Shaping a nanobody against ribosomal protein uL23

A helical lysine stood out at this site on the large ribosomal subunit protein uL23 of Candidatus Dojkabacteria. Lysine offers both a hydrocarbon stem and a charged tip, and the starting nanobody met this one with nonpolar packing and a hydrogen bond. All complexes described here were modeled, and all binding outcomes were predicted from them rather than measured.

Target sequence: MVLIRPIITEKTLMLADKNNQFTFLVNSNAGKIEIAKAVTEKFNVSVLSVSVANTLGKRVRFGKARIEGQRETAKKAVVTLKKGDKISTFEIK

Starting nanobody: EVQLQASGGGLVQAGGSLRLSCAASRSILSEYISGWYRQAPGKQRELVASILPGGSTYYPDSVKGRFAISRDNAENTVYLQMNSLKPEDTAVYYCNTFVGRGRNFWGQGTQVTVSS

Computed backbone of the complex, before any changes:
């Protein structure tokens, strides 16, 4: 599973509306090509580029404890679509 | 449907270069993800280069810095420039275009043989 869920905030909605950039929580093992293919498959859009952030490790760093069985590492991906392509989850109307 | 035709393979000495070409039967390369894969006898097919509609390129570490994928949308063709070739690069090379909905279009392979 590559795409975990869309990240919907006031900032990400603005990025989608103004910059055609759509933000997702993705599996930490997913590469940019896998992310691009997953978005293309799910939403039938043309993906121009993918940018990934480091893992969401703030909770993992806190306490310095490794919890066995916590398999859900994730990272943030920002996907830029071809002008005119949209993902309805990020639309207000 | 889309047909892909790969060409440009051949025999080359180690350290040499080859350029592969992949011509698509329709003008689609600017909208979809294209790539080059290779398969040596008895091994699994592996990705060696990808190019996104926006022009971003991606390579595995085994070929990074030696291989370069490019695209000419006017000629409807994707290229793979292979430099500093090694015997380990010997394989049949295939081009691919991913159009979504589980649909991939594959070209027929072109043999690349690198002698030592």
């Amino acid at each position: 599973m590559v795409l975990i869920r869309p990240i919907i905030t006031e900032k990400t909605l603005m990025l989608a509306d103004k910059n055609n950039q759509f933000t997702f929580l993705v599996n930490s093992n997913a590469g940019k090509i896998e992310i691009a293919k997953a978005v293309t498959e799910k939403f039938n859009v043309s993906v121009l580029s993918v940018s990934v952030a480091n893992t969401l490790g703030k909770r993992v760093r806190f306490g310095k404890a490794r919890i066995e069985g916590q398999r859900e590492t994730a990272k943030k991906a920002v996907v830029t679509l071809k002008k005119g392509d949209k993902i309805s989850t990020f639309e207000i109307k | 449907e889309v047909q892909l035709q790969a060409s440009g393979g051949g025999l080359v000495q180690a350290g040499g270069s080859l350029r592969l070409s992949c011509a698509a039967s329709r003008s689609i390369l600017s909208e979809y993800i294209s790539g080059w894969y290779r398969q040596a006898p008895g091994k699994q097919r592996e990705l060696v280069a990808s190019i996104l509609p926006g022009g971003s390129t991606y390579y595995p570490d085994s070929v990074k810095g030696r291989f370069a994928i490019s695209r000419d949308n006017a000629e409807n063709t994707v290229y793979l420039q292979m430099n500093s070739l090694k015997p380990e690069d010997t394989a049949v090379y295939y081009c691919n275009t991913f159009v979504g909905r589980g649909r991939n279009f594959w070209g027929q392979g072109t043999q690349v043989t690198v002698s030592s």

Numbering is sequential along each chain, with no antibody scheme. The lysine, target Lys37, lay against binder Ile33 in CDR1 and Phe98 in CDR3 and was hydrogen-bonded to framework Tyr37. CDR2 covered the target's own Ile33 and reached its strand at Leu48, while binder Glu31 paired with target Lys82. Each variant was built from the best design so far, called the reference, and compared with it.

Carrying Phe98→Leu and Gly102→Pro in CDR3, the binder was predicted to bind worse than the reference. Phe98 had rested on target Lys37 and Thr40, and the Gly102 backbone had hydrogen-bonded to target Glu41. The variant could not be placed reliably. Leucine offers less surface, and proline stiffens the backbone and removes its amide hydrogen, so either could have been responsible.

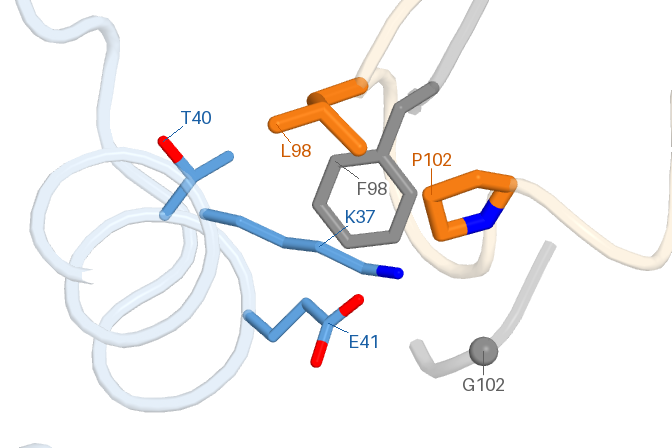
Phe98→Leu and Gly102→Pro, with old side chains in gray, new ones in orange, and target Lys37, Thr40 and Glu41 in blue. Each close-up shows one of several predicted models, with close polar atoms joined by dashes; a bond that most other predictions lack is treated as absent in the text.

The binder was changed by Glu31→Ser, Gly55→Val and Phe98→Asp, one in each CDR, and predicted binding was impaired. The model settled on no dependable arrangement. Serine cannot keep the salt bridge to target Lys82, and aspartate puts a small charged group where a ring had covered the helix. Both are plausible costs, whereas Gly55 had only grazed target Leu48.

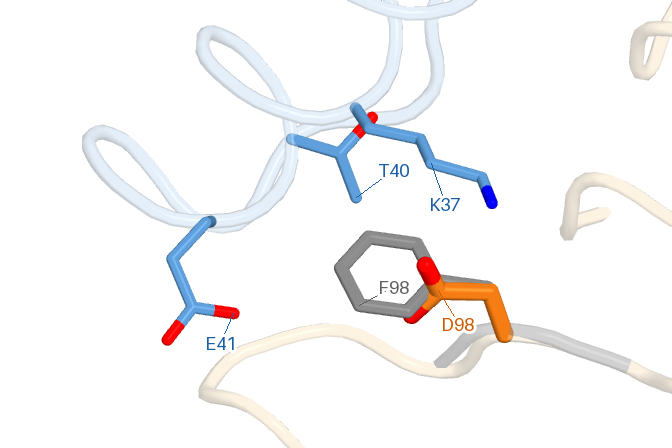
Phe98→Asp laid onto the reference pose, beside target Lys37, Thr40 and Glu41.

Gly54→Lys with Ser56→Asp, both in CDR2, was favorable for modeled binding, and this variant became the reference. Lys54 kept the main-chain hydrogen bond to target Leu48 and added packing against Leu48 and Ser49. Asp56, like the serine, made only glancing contact, now near target Lys32. Binder Pro53 gained packing on target Leu48, while binder Tyr58 lost its packing on Lys32. Covering the strand with a side chain may have helped, though the substitutions were not separated.

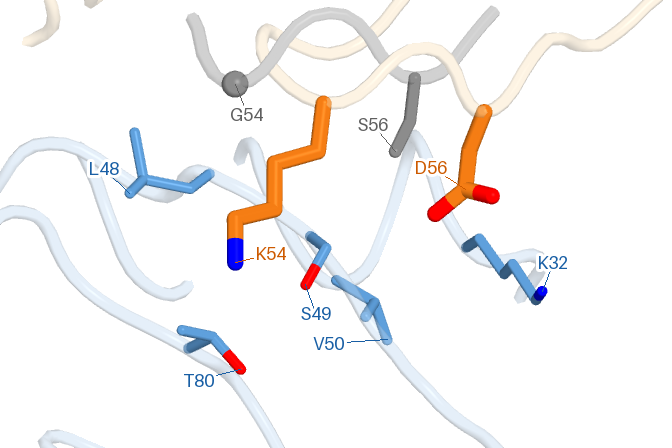
Gly54→Lys and Ser56→Asp with target Lys32, Leu48, Ser49 and Val50.

Ser30→Asp and Tyr32→Phe in CDR1 seemed not to matter for predicted binding, and neither was kept. Before and after, position 30 only brushed target Leu48 and position 32 only brushed target Ser46. With so little contact, an added charge and a missing hydroxyl probably had little to act on.

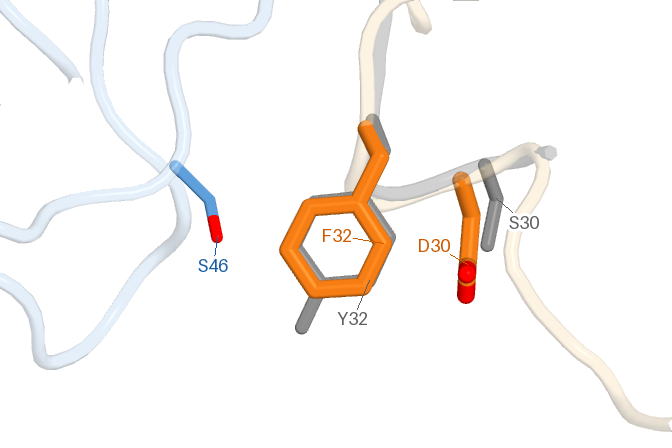
Ser30→Asp and Tyr32→Phe with target Ser46.

For Gly100→Arg and Arg101→Gly in CDR3, the computed consequence for complex formation was a gain, and both were carried forward. Gly100 had hardly met the target. Arg100 lay along target Asn44 and Val45, hydrogen-bonded to the Asn44 backbone and to Ser46, and formed a salt bridge with Asp85. Binder positions 101 and 102 gave up their backbone bonds to target Glu41, with Gly101 bonding to Asn44 instead. The new contacts apparently outweighed those losses and the nearby like charge of target Lys82.

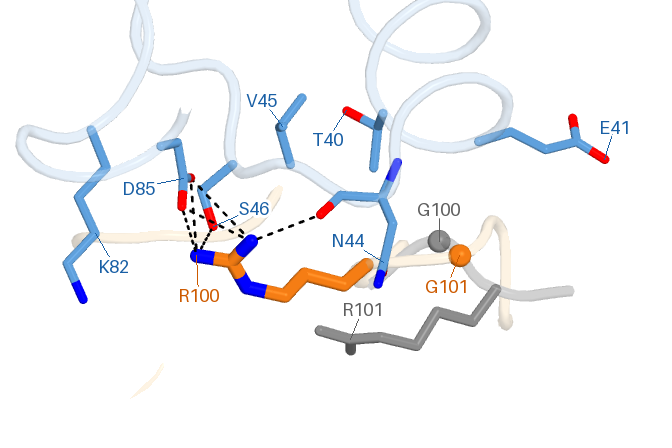
Gly100→Arg and Arg101→Gly with target Glu41, Asn44, Val45, Ser46, Lys82 and Asp85.

With Lys54→Phe, Asp56→Trp and Gly101→Ser, the binder was expected to bind far worse than the reference. In that reference, Asp56 had come to form a salt bridge with target Lys32, which tryptophan cannot make. Lys54 on the strand and Gly101 beside target Asn44 changed as well, and without a trustworthy model of the complex the cause stayed open.

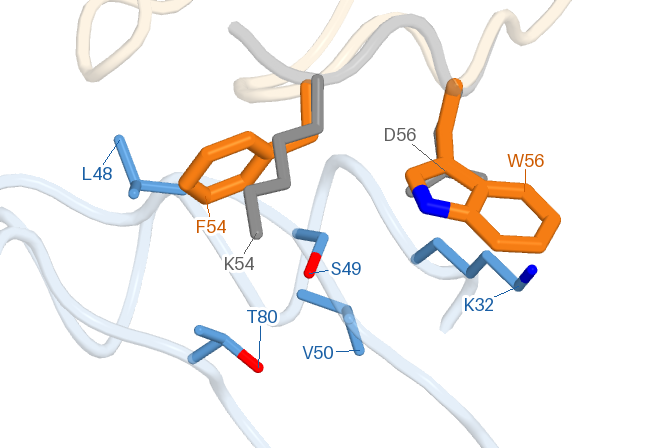
Asp56→Trp and Lys54→Phe laid onto the reference pose, beside target Lys32, Leu48 and Ser49.

Ile51→Lys in CDR2 and Phe98→Leu were introduced, and what followed was weaker predicted binding. Leu98 still lay against target Lys37 and Thr40, and Lys51 skimmed target Ile33, where the isoleucine had made no steady contact. CDR2 gained packing on target Val50 and Lys32 but lost it on Ser49. These contacts did not clearly explain the decline.

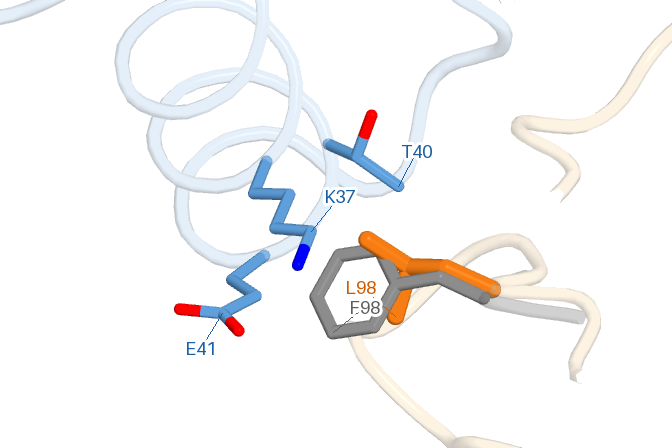
Phe98→Leu with target Lys37, Thr40 and Glu41.

Ser50→Arg together with Phe98→Tyr was strongly unfavorable for computed binding. The small Ser50 in CDR2 had sat against target Ile33, and the variant found no convincing position on the target. A long, positive arginine may have crowded that spot near target Lys37, although the added hydroxyl at binder position 98 could also have contributed.

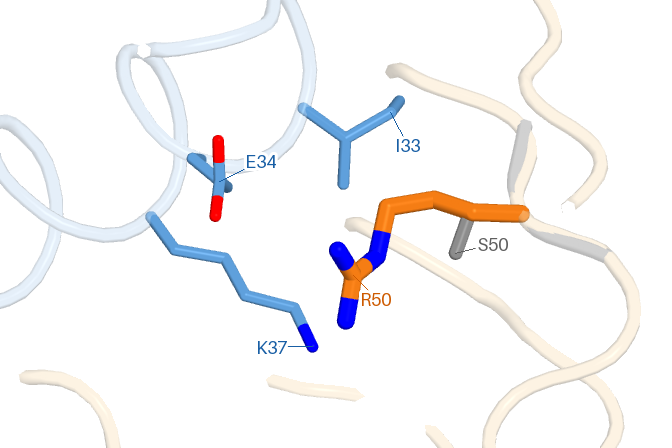
Ser50→Arg laid onto the reference pose, beside target Ile33, Glu34 and Lys37.

Asp56→Glu and Arg100→Thr appeared to hurt predicted binding badly. Glu56 preserved the salt bridge to target Lys32 and added packing there. Thr100 still touched target Asn44 and Val45 but lost arginine's hydrogen bonds and its salt bridge to Asp85, and binder Leu52 came away from target Ala36. The short, neutral threonine was therefore the likelier cause.

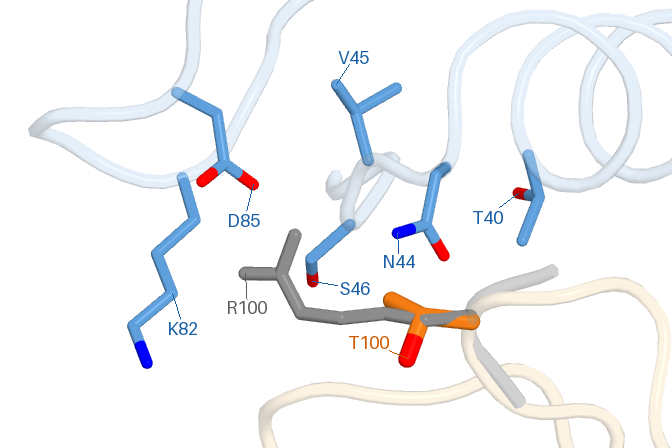
Arg100→Thr with target Asn44, Val45, Ser46 and Asp85.

For Leu52→Phe and Pro53→Tyr in CDR2, the modeled result was a large loss of binding. Leu52 had fitted against target Ile33, Ala36 and Ser49, and Pro53 against Val47 and Leu48. The new contacts could not be established. The aromatic rings may have been too bulky for this seam between helix and strand, or the loop may have depended on proline's rigidity.

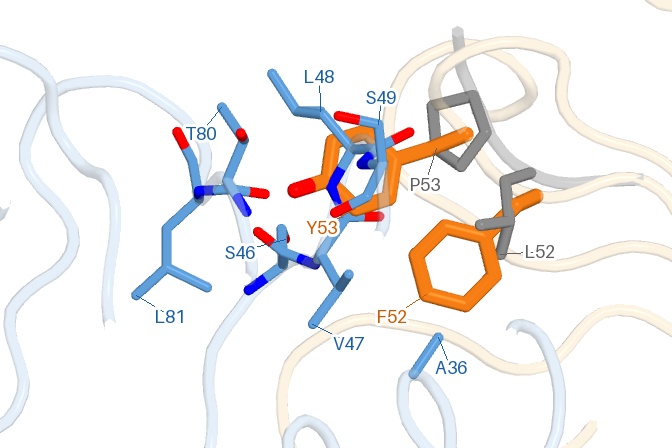
Leu52→Phe and Pro53→Tyr laid onto the reference pose, beside target Ala36, Val47, Leu48 and Ser49.

Bearing Ile33→Asp and Asp56→His, the binder was predicted to bind much more weakly than the reference. No reliable complex emerged. Binder Ile33 had covered target Ala36 and Lys37, and burying a carboxylate there would probably be costly despite the nearby lysine. Histidine also removed the negative charge that had paired with target Lys32.

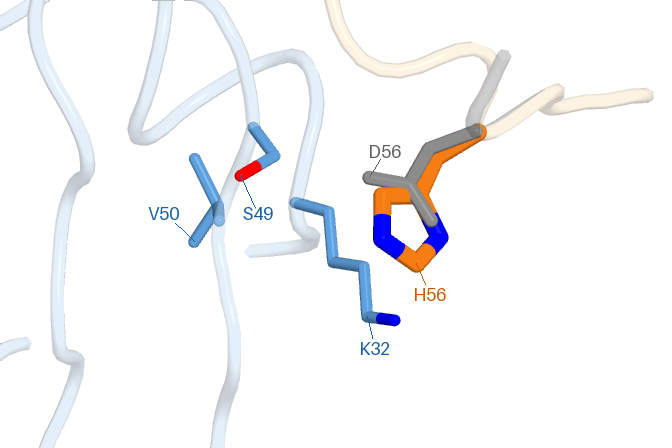
Asp56→His laid onto the reference pose, beside target Lys32, Ser49 and Val50.

The binder received Asp56→Ala, Phe98→Tyr and Gly101→Asn, and computed binding was severely impaired. Ala56 lost the salt bridge to target Lys32, and Asn101 traded the backbone hydrogen bond to target Asn44 for packing. Tyr98 kept the ring's contacts and even added a hydrogen bond to the target Lys37 backbone, a reminder that one new bond need not offset losses elsewhere.

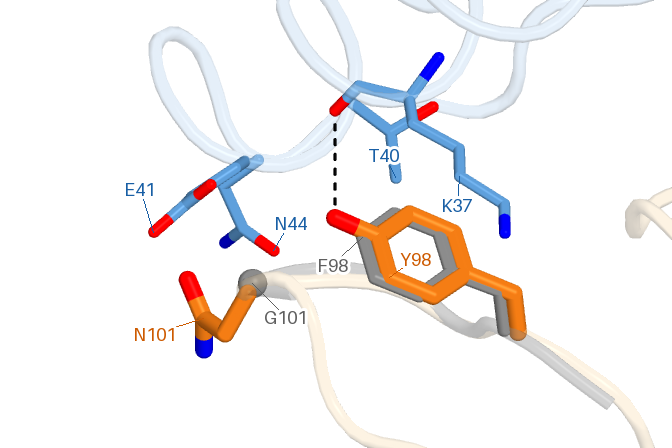
Phe98→Tyr and Gly101→Asn with target Lys37, Thr40, Glu41 and Asn44.

The combination of Ile33→Leu, Lys54→Tyr and Val99→Thr was favorable for predicted binding and became the reference. Binder Leu33 stayed on target Lys37 while shifting from Ala36 to the target's Ile33. Tyr54 kept the main-chain bond to target Leu48 and the packing on Leu48 and Ser49. Thr99 in CDR3, like the valine, scarcely reached target Thr40. A better fit on the helix or a broader face on the strand could explain the gain, but neither was tested alone.

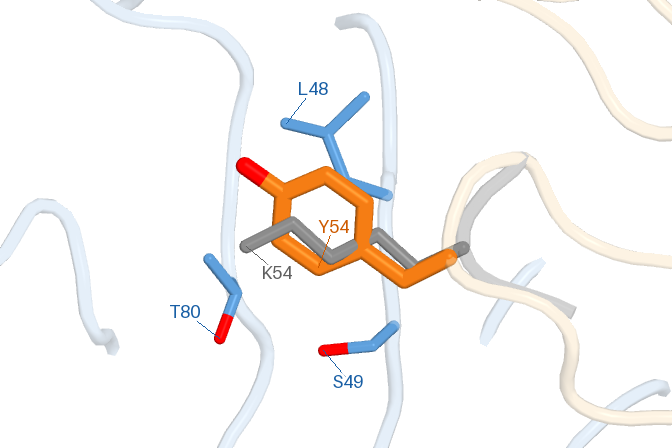
Lys54→Tyr with target Leu48, Ser49 and Thr80.

Tyr54→Phe and Arg100→Gln seemed to do great harm to modeled binding. Phe54 reproduced the tyrosine's contacts. Gln100 kept only the packing on target Asn44, losing the bond to its backbone, the contact with Val45 and the salt bridge with Asp85. Binder Gly101 also lost a main-chain bond it had been making to target Thr40. As with threonine, the missing arginine offered the better explanation.

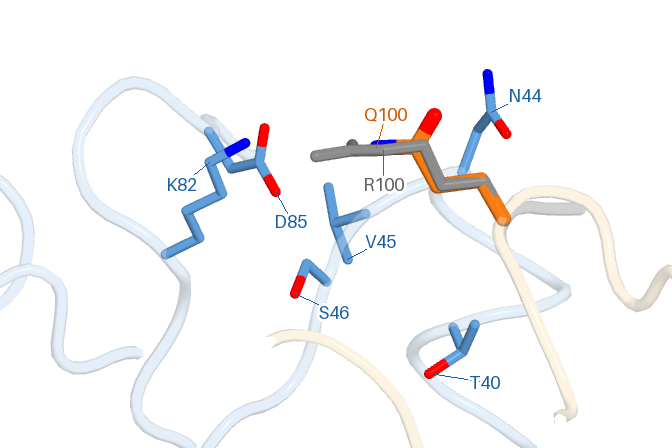
Arg100→Gln with target Thr40, Asn44, Val45 and Asp85.

For Leu33→Ile, Ser50→Trp and Pro53→Met, the predicted effect on complex formation was a steep loss. The variant's placement was too uncertain to yield contacts. Isoleucine at binder position 33 had served in earlier references, so suspicion fell mainly on the bulky tryptophan facing target Ile33 and on removal of the proline beside target Leu48.

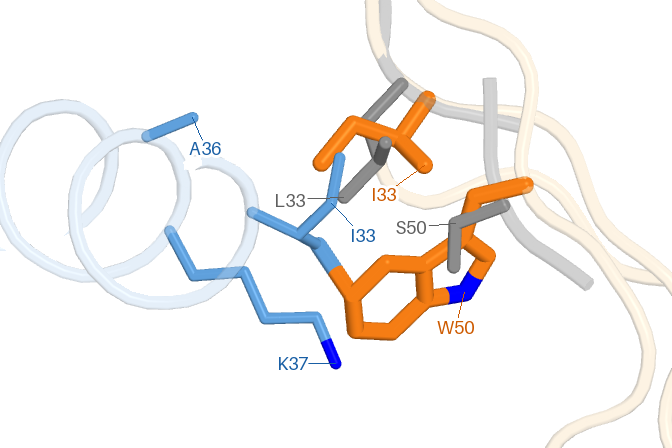
Ser50→Trp and Leu33→Ile laid onto the reference pose, beside target Ile33, Ala36 and Lys37.

Carrying Tyr54→Thr and Phe98→Gln, the binder was computed to bind far worse than the reference. The rings had covered target Leu48 and Ser49 on the strand and Lys37 and Thr40 on the helix. Smaller polar side chains probably supplied less of that packing, although no credible arrangement was available to confirm it.

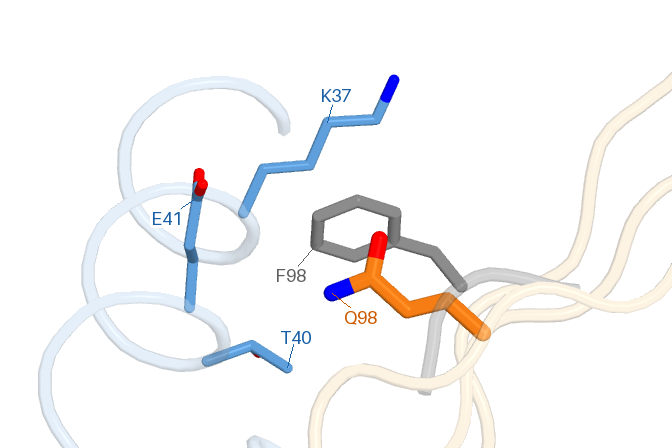
Phe98→Gln laid onto the reference pose, beside target Lys37, Thr40 and Glu41.

The best design overall carried Ile33→Leu, Gly54→Tyr, Ser56→Asp, Val99→Thr, Gly100→Arg and Arg101→Gly. It was predicted to bind far better than the starting nanobody, and its interface was modeled with confidence.

Final nanobody: EVQLQASGGGLVQAGGSLRLSCAASRSILSEYLSGWYRQAPGKQRELVASILPYGDTYYPDSVKGRFAISRDNAENTVYLQMNSLKPEDTAVYYCNTFTRGGRNFWGQGTQVTVSS

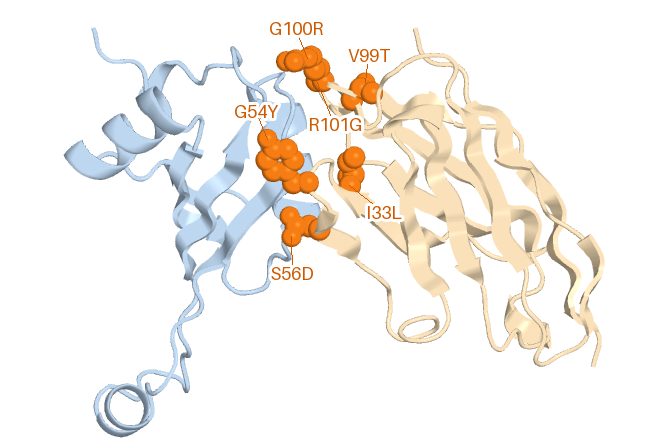
The whole final complex, with the target in pale blue, the binder in pale orange and side chains that differ from the start as orange spheres.

The predictions favored a binder with nonpolar packing at the center and matching charges at the edges, although substitutions always came in groups, so each preference is an inference. On the target helix, this meant an aliphatic side chain at binder position 33, leucine at 52 and phenylalanine at 98, with Tyr37 hydrogen-bonded to target Lys37. Along the strand, it meant binder Pro53 and a long or aromatic residue at 54, lysine or tyrosine, that covered target Leu48 and Ser49 while keeping the main-chain bond.

At the edges, the favored designs paired binder Asp56 with target Lys32, binder Glu31 with target Lys82, and binder Arg100, next to a flexible Gly101, with target Asp85. The predictions argued against large side chains at binder position 50, aromatic rings at 52 and 53, an acid at 33, any tested replacement of Phe98, and removal of the charge at 56 or 100.